# Mutating a Minibinder Against a Primase C-terminal 2 Domain-Containing Protein

The target is a primase C-terminal 2 domain-containing protein.

Target sequence: MSVPKSFEEFNASLSQQSAPSSWPEALRAMWFDANGDWESSHDIAQDLHNTNGSWIHAYLHRKEGDKFNAGYWYRMAGKKFPVIDLEEEQQQLVEYFLTQ

Starting binder sequence: MNFEFDFKIFDLSFLQYMKDRYKRGMAILANGSSSEEERRIIREELEDFKDFLRRRFGIETDEEVEEFIDFIAQFL

The two are predicted to dock like this:
């Protein structure tokens, strides 16, 4: 399956059994998160070792309610702690990784 | 109190972040000329930090928080 070209196509892909290995790793992390597999998403984000990984890492910890830990990872990603809700941030993350 | 750390999870950058945020926050709260908005932001951050310490290490008292900060400072 080719890389989704939009957030709508990304959401349609959630019915698949897995995120294809041909996709960018950051996008795969978001796919697992959106499918309720927080741990697989976290493992991918942890292994990225870049600002993309830091941003996903921050989002995941925010999602679990660990605001202090999330704050650290937003800082490592060069971002302020978000004022938007989690659903809006999820879309921003996916759309960002679709253009990378 | 003995704290056990897994440095694979909490690298030195994170330890430094914890110490710096705590020390700066406490200094701002001790400063009589700090604005109310600044104090509100700092108190909120300190509460988030204390919640993190409680969940991860069972740290519950201000005295325990100070012990933890002193402990991590040894590695920095």
């Amino acid at each position: 399956m080719s890389v989704p070209k939009s957030f709508e196509e990304f959401n349609a892909s959630l019915s698949q059994q897995s995120a294809p290995s041909s996709w960018p790793e950051a996008l795969r992390a978001m796919w697992f998160d959106a499918n309720g597999d927080w741990e697989s998403s976290h493992d991918i984000a942890q292994d990225l070792h870049n600002t993309n990984g830091s941003w996903i890492h921050a989002y995941l910890h925010r999602k679990e309610g660990d605001k202090f830990n999330a704050g650290y990872w937003y800082r490592m990603a060069g971002k302020k702690f978000p004022v938007i809700d989690l659903e809006e941030e999820q879309q921003q993350l996916v759309e960002y990784f679709l253009t990378q | 109190m003995n704290f056990e750390f897994d440095f694979k999870i909490f690298d030195l950058s994170f330890l430094q972040y914890m110490k710096d945020r705590y020390k700066r926050g406490m200094a701002i709260l001790a400063n009589g000329s700090s604005s109310e908005e600044e104090r509100r932001i700092i108190r909120e951050e300190l509460e988030d930090f204390k919640d993190f310490l409680r969940r991860r290490f069972g740290i519950e008292t201000d005295e325990e928080v100070e012990e933890f900060i002193d402990f991590i400072a040894q590695f920095l």

All structures and binding effects described here are computed predictions that await experimental testing.

## Step 1: p.Arg21Glu

The mutation p.Arg21Glu, in binder helix 1, is predicted to boost binding. Arg21 has no stable partner, whereas Glu21 forms a salt bridge with target Arg75, so charge complementarity probably explains the gain. Binder Tyr17 also gains a hydrogen bond to the backbone of target Phe68. This variant becomes the template, the best design so far, on which further mutations are made.

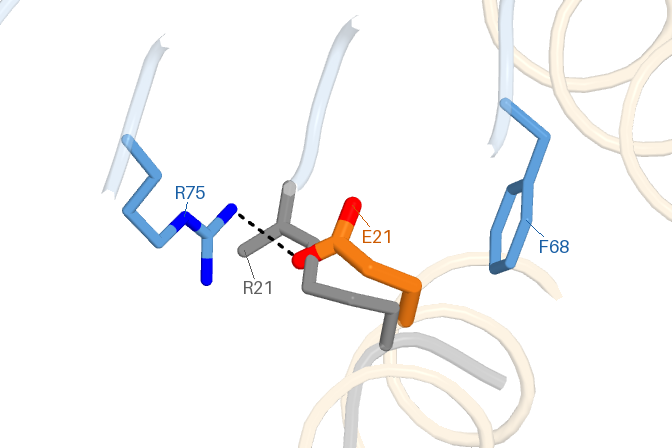
Binder p.Arg21Glu beside target Phe68 and Arg75, with the old side chain gray, the new one orange and target residues blue. In every panel, a dashed line is a polar contact in that particular model; a bond that most other predictions lack is treated as absent in the text.

## Step 2: p.Asp48Trp + p.Phe49Asn

In helix 2, p.Asp48Trp + p.Phe49Asn is predicted to be strongly deleterious. Binder Asp48 and Phe49 originally rest against target Lys67 and Phe68, respectively, but the variant cannot be placed reliably on the target. Added bulk at 48, lost hydrophobic contact at 49, or both could be responsible. The template stays.

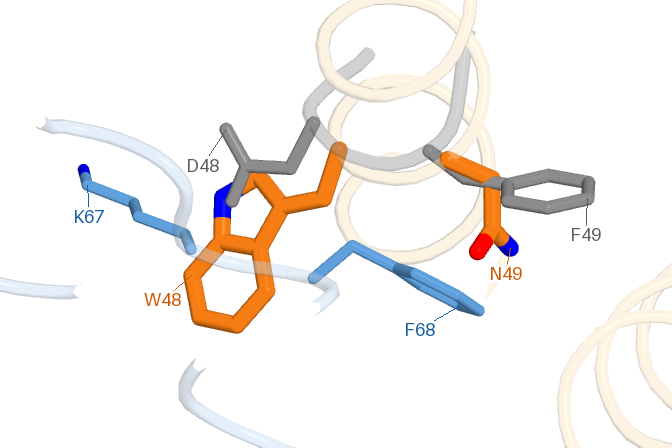
Binder p.Asp48Trp + p.Phe49Asn beside target Lys67 and Phe68.

## Step 3: p.Tyr17Glu

A large predicted loss follows p.Tyr17Glu, which is discarded. From helix 1, binder Tyr17 contacts target Phe68, Gly71, Tyr72 and Arg75, and hydrogen-bonds to the backbones of Phe68 and Tyr72. With glutamate, no dependable complex emerges, suggesting that the broad phenolic ring anchors the binder.

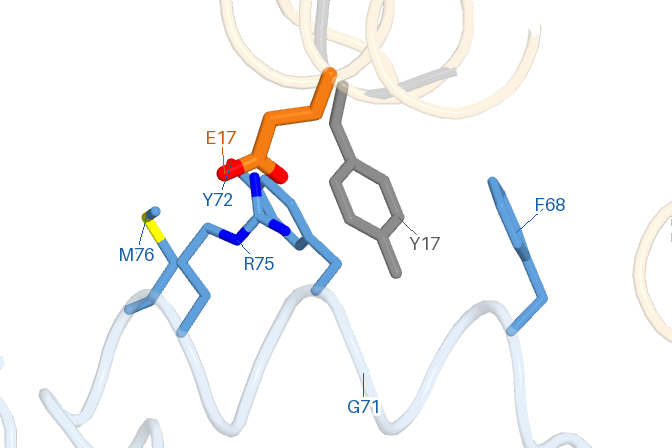
Binder p.Tyr17Glu, overlaid on the template's pose, with target Phe68, Gly71, Tyr72, Arg75 and Met76.

## Step 4: p.Asp48Ala

The p.Asp48Ala variant is predicted to bind worse and is dropped. Aspartate lies against target Lys67, while alanine only grazes Lys67 and Phe68. Binder Phe14 also loses contact with target Asn69. Aspartate's reach and negative charge may suit the lysine, although no salt bridge is modelled.

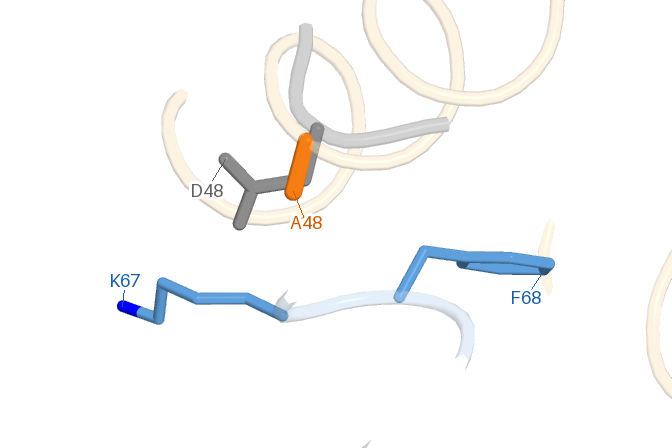
Binder p.Asp48Ala near target Lys67 and Phe68.

## Step 5: p.Ser13Ile + p.Phe49Leu

Together, p.Ser13Ile + p.Phe49Leu are predicted to be neutral, leaving the template unchanged. In helix 1, Ile13 replaces serine's hydrogen bond to target Tyr72 with nonpolar contact, while binder Leu49 still meets target Phe68. Binder Tyr17 loses its backbone hydrogen bonds, and Phe14 its contact with target Asn69. The new packing may offset these losses.

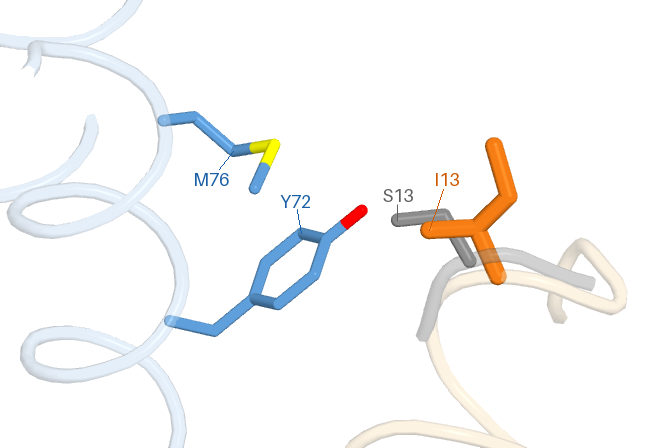
Binder p.Ser13Ile beside target Tyr72 and Met76.

## Step 6: p.Ala30Glu

Predicted binding is essentially unchanged by p.Ala30Glu, which is not retained. Neither residue at this helix 1 position engages the target steadily, so the added charge presumably has nothing to act on.

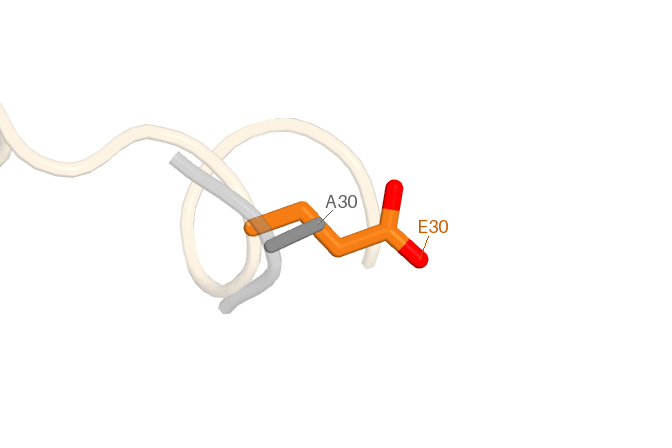
Binder p.Ala30Glu, with no target residue near enough to draw.

## Step 7: p.Ser13Tyr + p.Arg55His

The pair p.Ser13Tyr + p.Arg55His is predicted to diminish binding. Tyr13 merely brushes target Tyr72, where serine makes a hydrogen bond. In binder helix 2, His55 gives up arginine's salt bridge with target Asp66, plausibly because histidine is shorter and mostly uncharged. Either loss could matter, and neither mutation is kept.

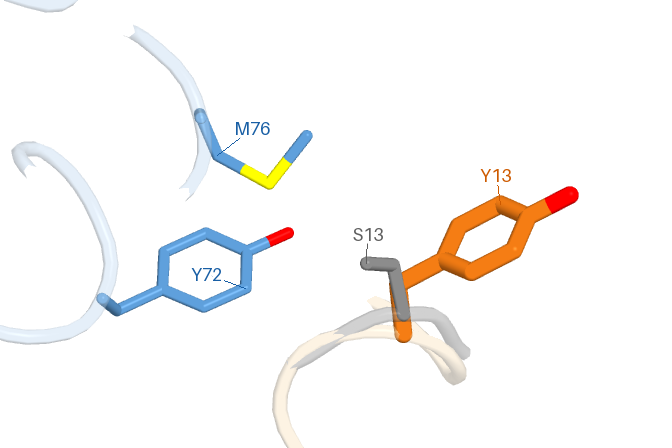
Binder p.Ser13Tyr near target Tyr72 and Met76.

## Step 8: p.Phe14Tyr

Adding a hydroxyl in helix 1 through p.Phe14Tyr is predicted to be neutral. Phenylalanine touches target Phe68, Asn69 and Tyr72; tyrosine keeps the Tyr72 contact and hydrogen-bonds to Asn69. Binder Arg56 gains a salt bridge with target Asp66, while binder Glu21 loses its bridge to target Arg75. These exchanges appear to cancel, and the template stands.

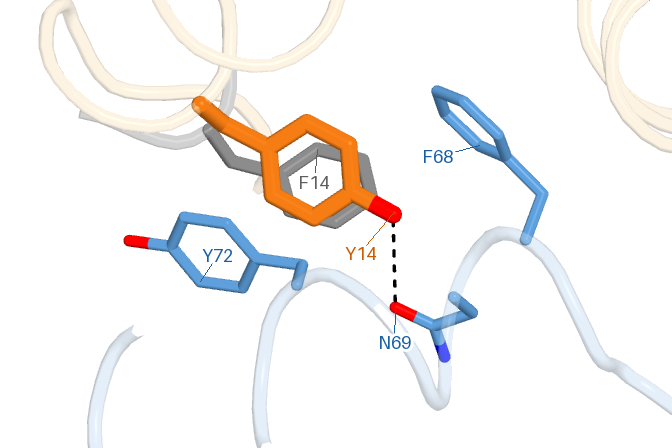
Binder p.Phe14Tyr with target Phe68, Asn69 and Tyr72.

## Step 9: p.Tyr17Leu + p.Phe49Met

With p.Tyr17Leu + p.Phe49Met, the design is predicted to bind far worse and is set aside. The binder loses the Tyr17 ring, with its hydrogen bonds to the target backbone, and the Phe49 ring that meets target Phe68. No credible bound arrangement results, and this step alone cannot separate the two effects.

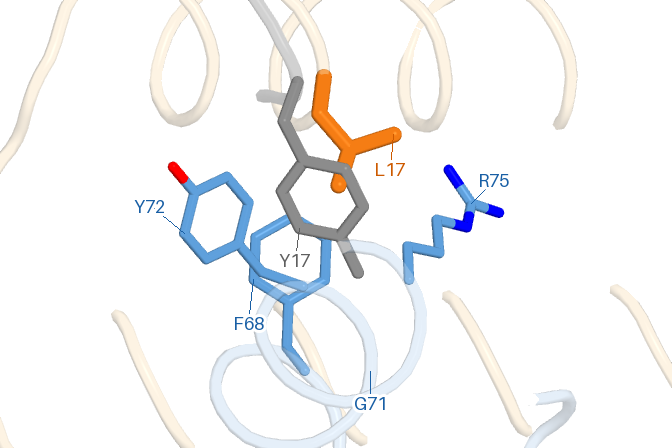
Binder p.Tyr17Leu, from the double mutant, with target Phe68, Gly71, Tyr72 and Arg75.

## Step 10: p.Tyr17Leu

Alone, p.Tyr17Leu also gives a large predicted loss and is rejected. The binder again lacks a reliable placement, so this mutation suffices to account for step 9. Since both leucine and glutamate fail here, the target surface around Gly71 probably favors a flat ring carrying a hydrogen-bond donor.

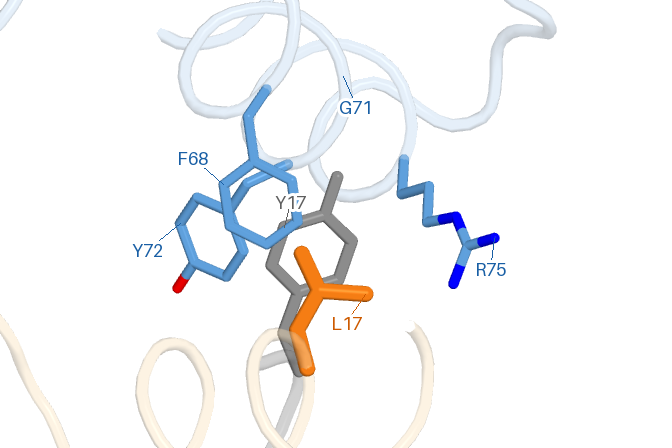
Binder p.Tyr17Leu alone, with target Phe68, Gly71, Tyr72 and Arg75.

## Step 11: p.Phe14Leu + p.Asp48Asn

The combination p.Phe14Leu + p.Asp48Asn is predicted to be deleterious, so the template remains. Leu14 still reaches target Tyr72 but no longer Phe68 or Asn69, and binder Asn48 meets target Lys67 without aspartate's charge. Binder Tyr17 also loses its backbone hydrogen bonds. Reduced packing and lost charge may both contribute.

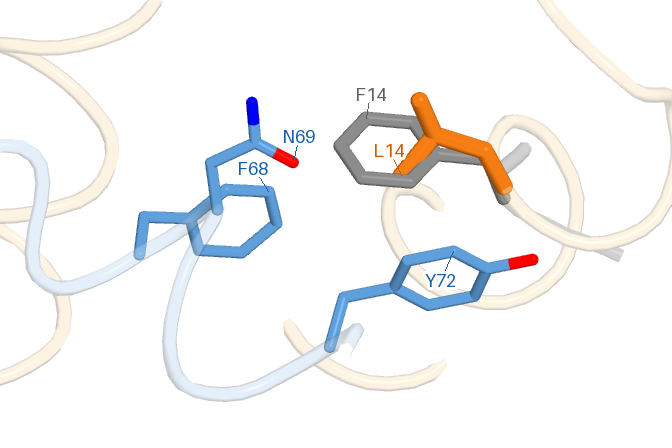
Binder p.Phe14Leu beside target Phe68, Asn69 and Tyr72.

## Step 12: p.Ile42Ala + p.Glu47Gln

In helix 2, p.Ile42Ala + p.Glu47Gln is predicted to be beneficial, and both mutations enter the template. Neither position makes lasting target contact before or after. Binder Glu21 newly leans against target Phe68, but the contacts do not explain how either mutation helps.

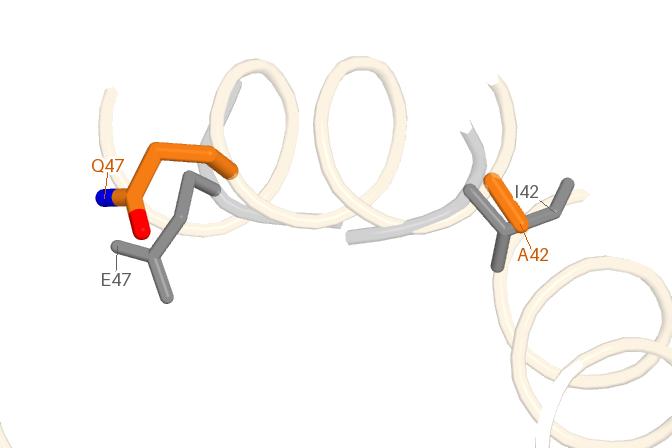
Binder p.Ile42Ala + p.Glu47Gln, with no target residue close enough to show.

## Step 13: p.Phe14Met

On the new template, p.Phe14Met leaves predicted binding about the same and is not adopted. Methionine preserves contact with target Phe68 and Tyr72 but not Asn69, and binder Tyr17 loses its hydrogen bond to the target's Phe68 backbone. A long, flexible hydrophobic side chain can apparently stand in for the ring.

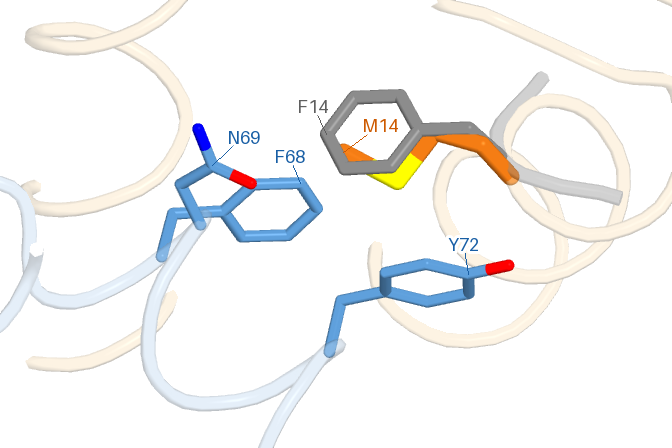
Binder p.Phe14Met near target Phe68, Asn69 and Tyr72.

## Step 14: p.Ser13Glu + p.Asp48Met

Introducing p.Ser13Glu + p.Asp48Met is predicted to diminish binding sharply. Glu13 loses serine's hydrogen bond and scarcely reaches target Tyr72, while binder Met48 keeps the contact with target Lys67 but carries no charge. Both changes may hurt, though the contacts do not fully explain so large an effect. The template is unchanged.

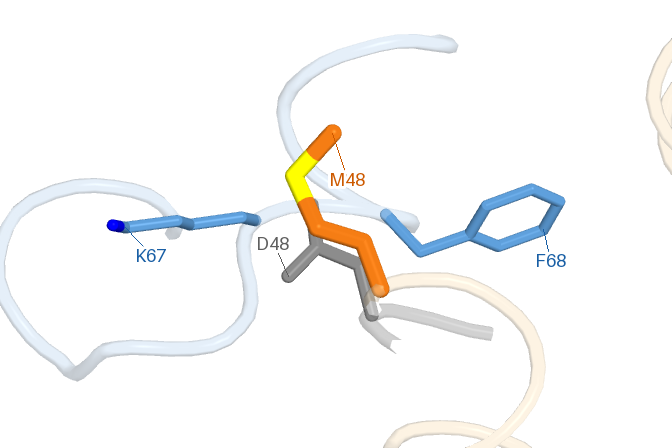
Binder p.Asp48Met with target Lys67 and Phe68.

## Step 15: p.Arg56Tyr

A predicted gain follows p.Arg56Tyr in helix 2, and it joins the template. Arg56 has no persistent target contact, whereas Tyr56 lies against target Asp66 and hydrogen-bonds to both that loop residue and Asn69. Binder Arg55 shifts its salt bridge from target Asp66 to Glu64. A rigid ring with a polar tip likely suits this polar patch.

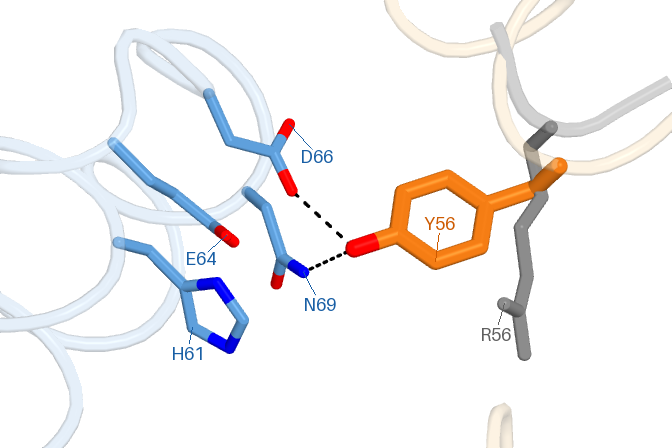
Binder p.Arg56Tyr beside target His61, Glu64, Asp66 and Asn69.

## Step 16: p.Phe14Asp

The mutation p.Phe14Asp is predicted to be severely deleterious and is discarded. In the current template, Phe14 contacts target Asn69 and Tyr72; with aspartate, no trustworthy complex is obtained. A short, charged side chain probably loses that packing and is costly to bury.

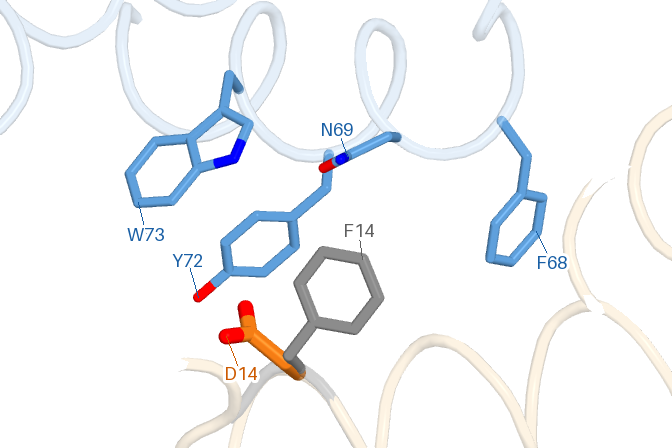
Binder p.Phe14Asp, overlaid on the template's pose, with target Phe68, Asn69, Tyr72 and Trp73.

## The final design

The best design carries p.Arg21Glu + p.Ile42Ala + p.Glu47Gln + p.Arg56Tyr. It is predicted to bind far better than the starting binder, with a confidently modelled interface.

Final binder sequence: MNFEFDFKIFDLSFLQYMKDEYKRGMAILANGSSSEEERRIAREELQDFKDFLRRYFGIETDEEVEEFIDFIAQFL

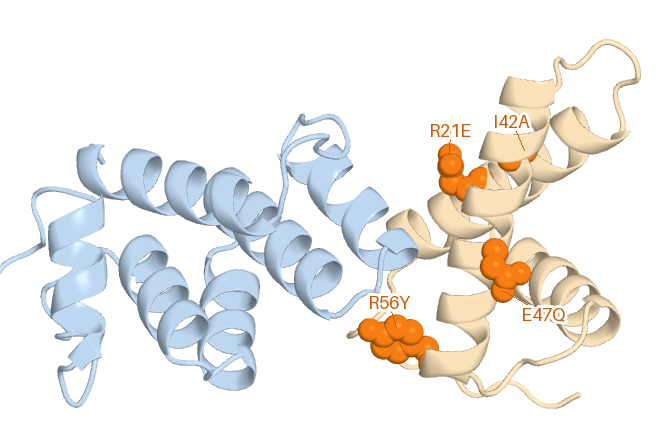
The final complex, with the target pale blue, the binder pale orange and side chains that differ from the start as orange spheres.

## What the target favors

The predictions favor aromatic and hydrophobic side chains around target Phe68 and Tyr72. Binder Tyr17 is central, combining ring contacts with hydrogen bonds to the target backbone. Binder position 14 accepts phenylalanine, tyrosine or methionine, while Met18, Phe49 and Phe52 cover target Phe68.

Around this core, they favor polar partners on the binder: Glu21 for target Arg75, Ser13 for target Tyr72, Asp48 beside target Lys67, Arg55 for target Glu64, and Tyr56 for target Asp66 and Asn69.

The predictions argue against glutamate or leucine at binder position 17, aspartate at 14 and alanine at 48. Other replacements of Asp48, tyrosine or glutamate at 13, leucine at 14, asparagine at 49 and histidine at 55 also warrant caution, although their predicted losses come only from paired mutations.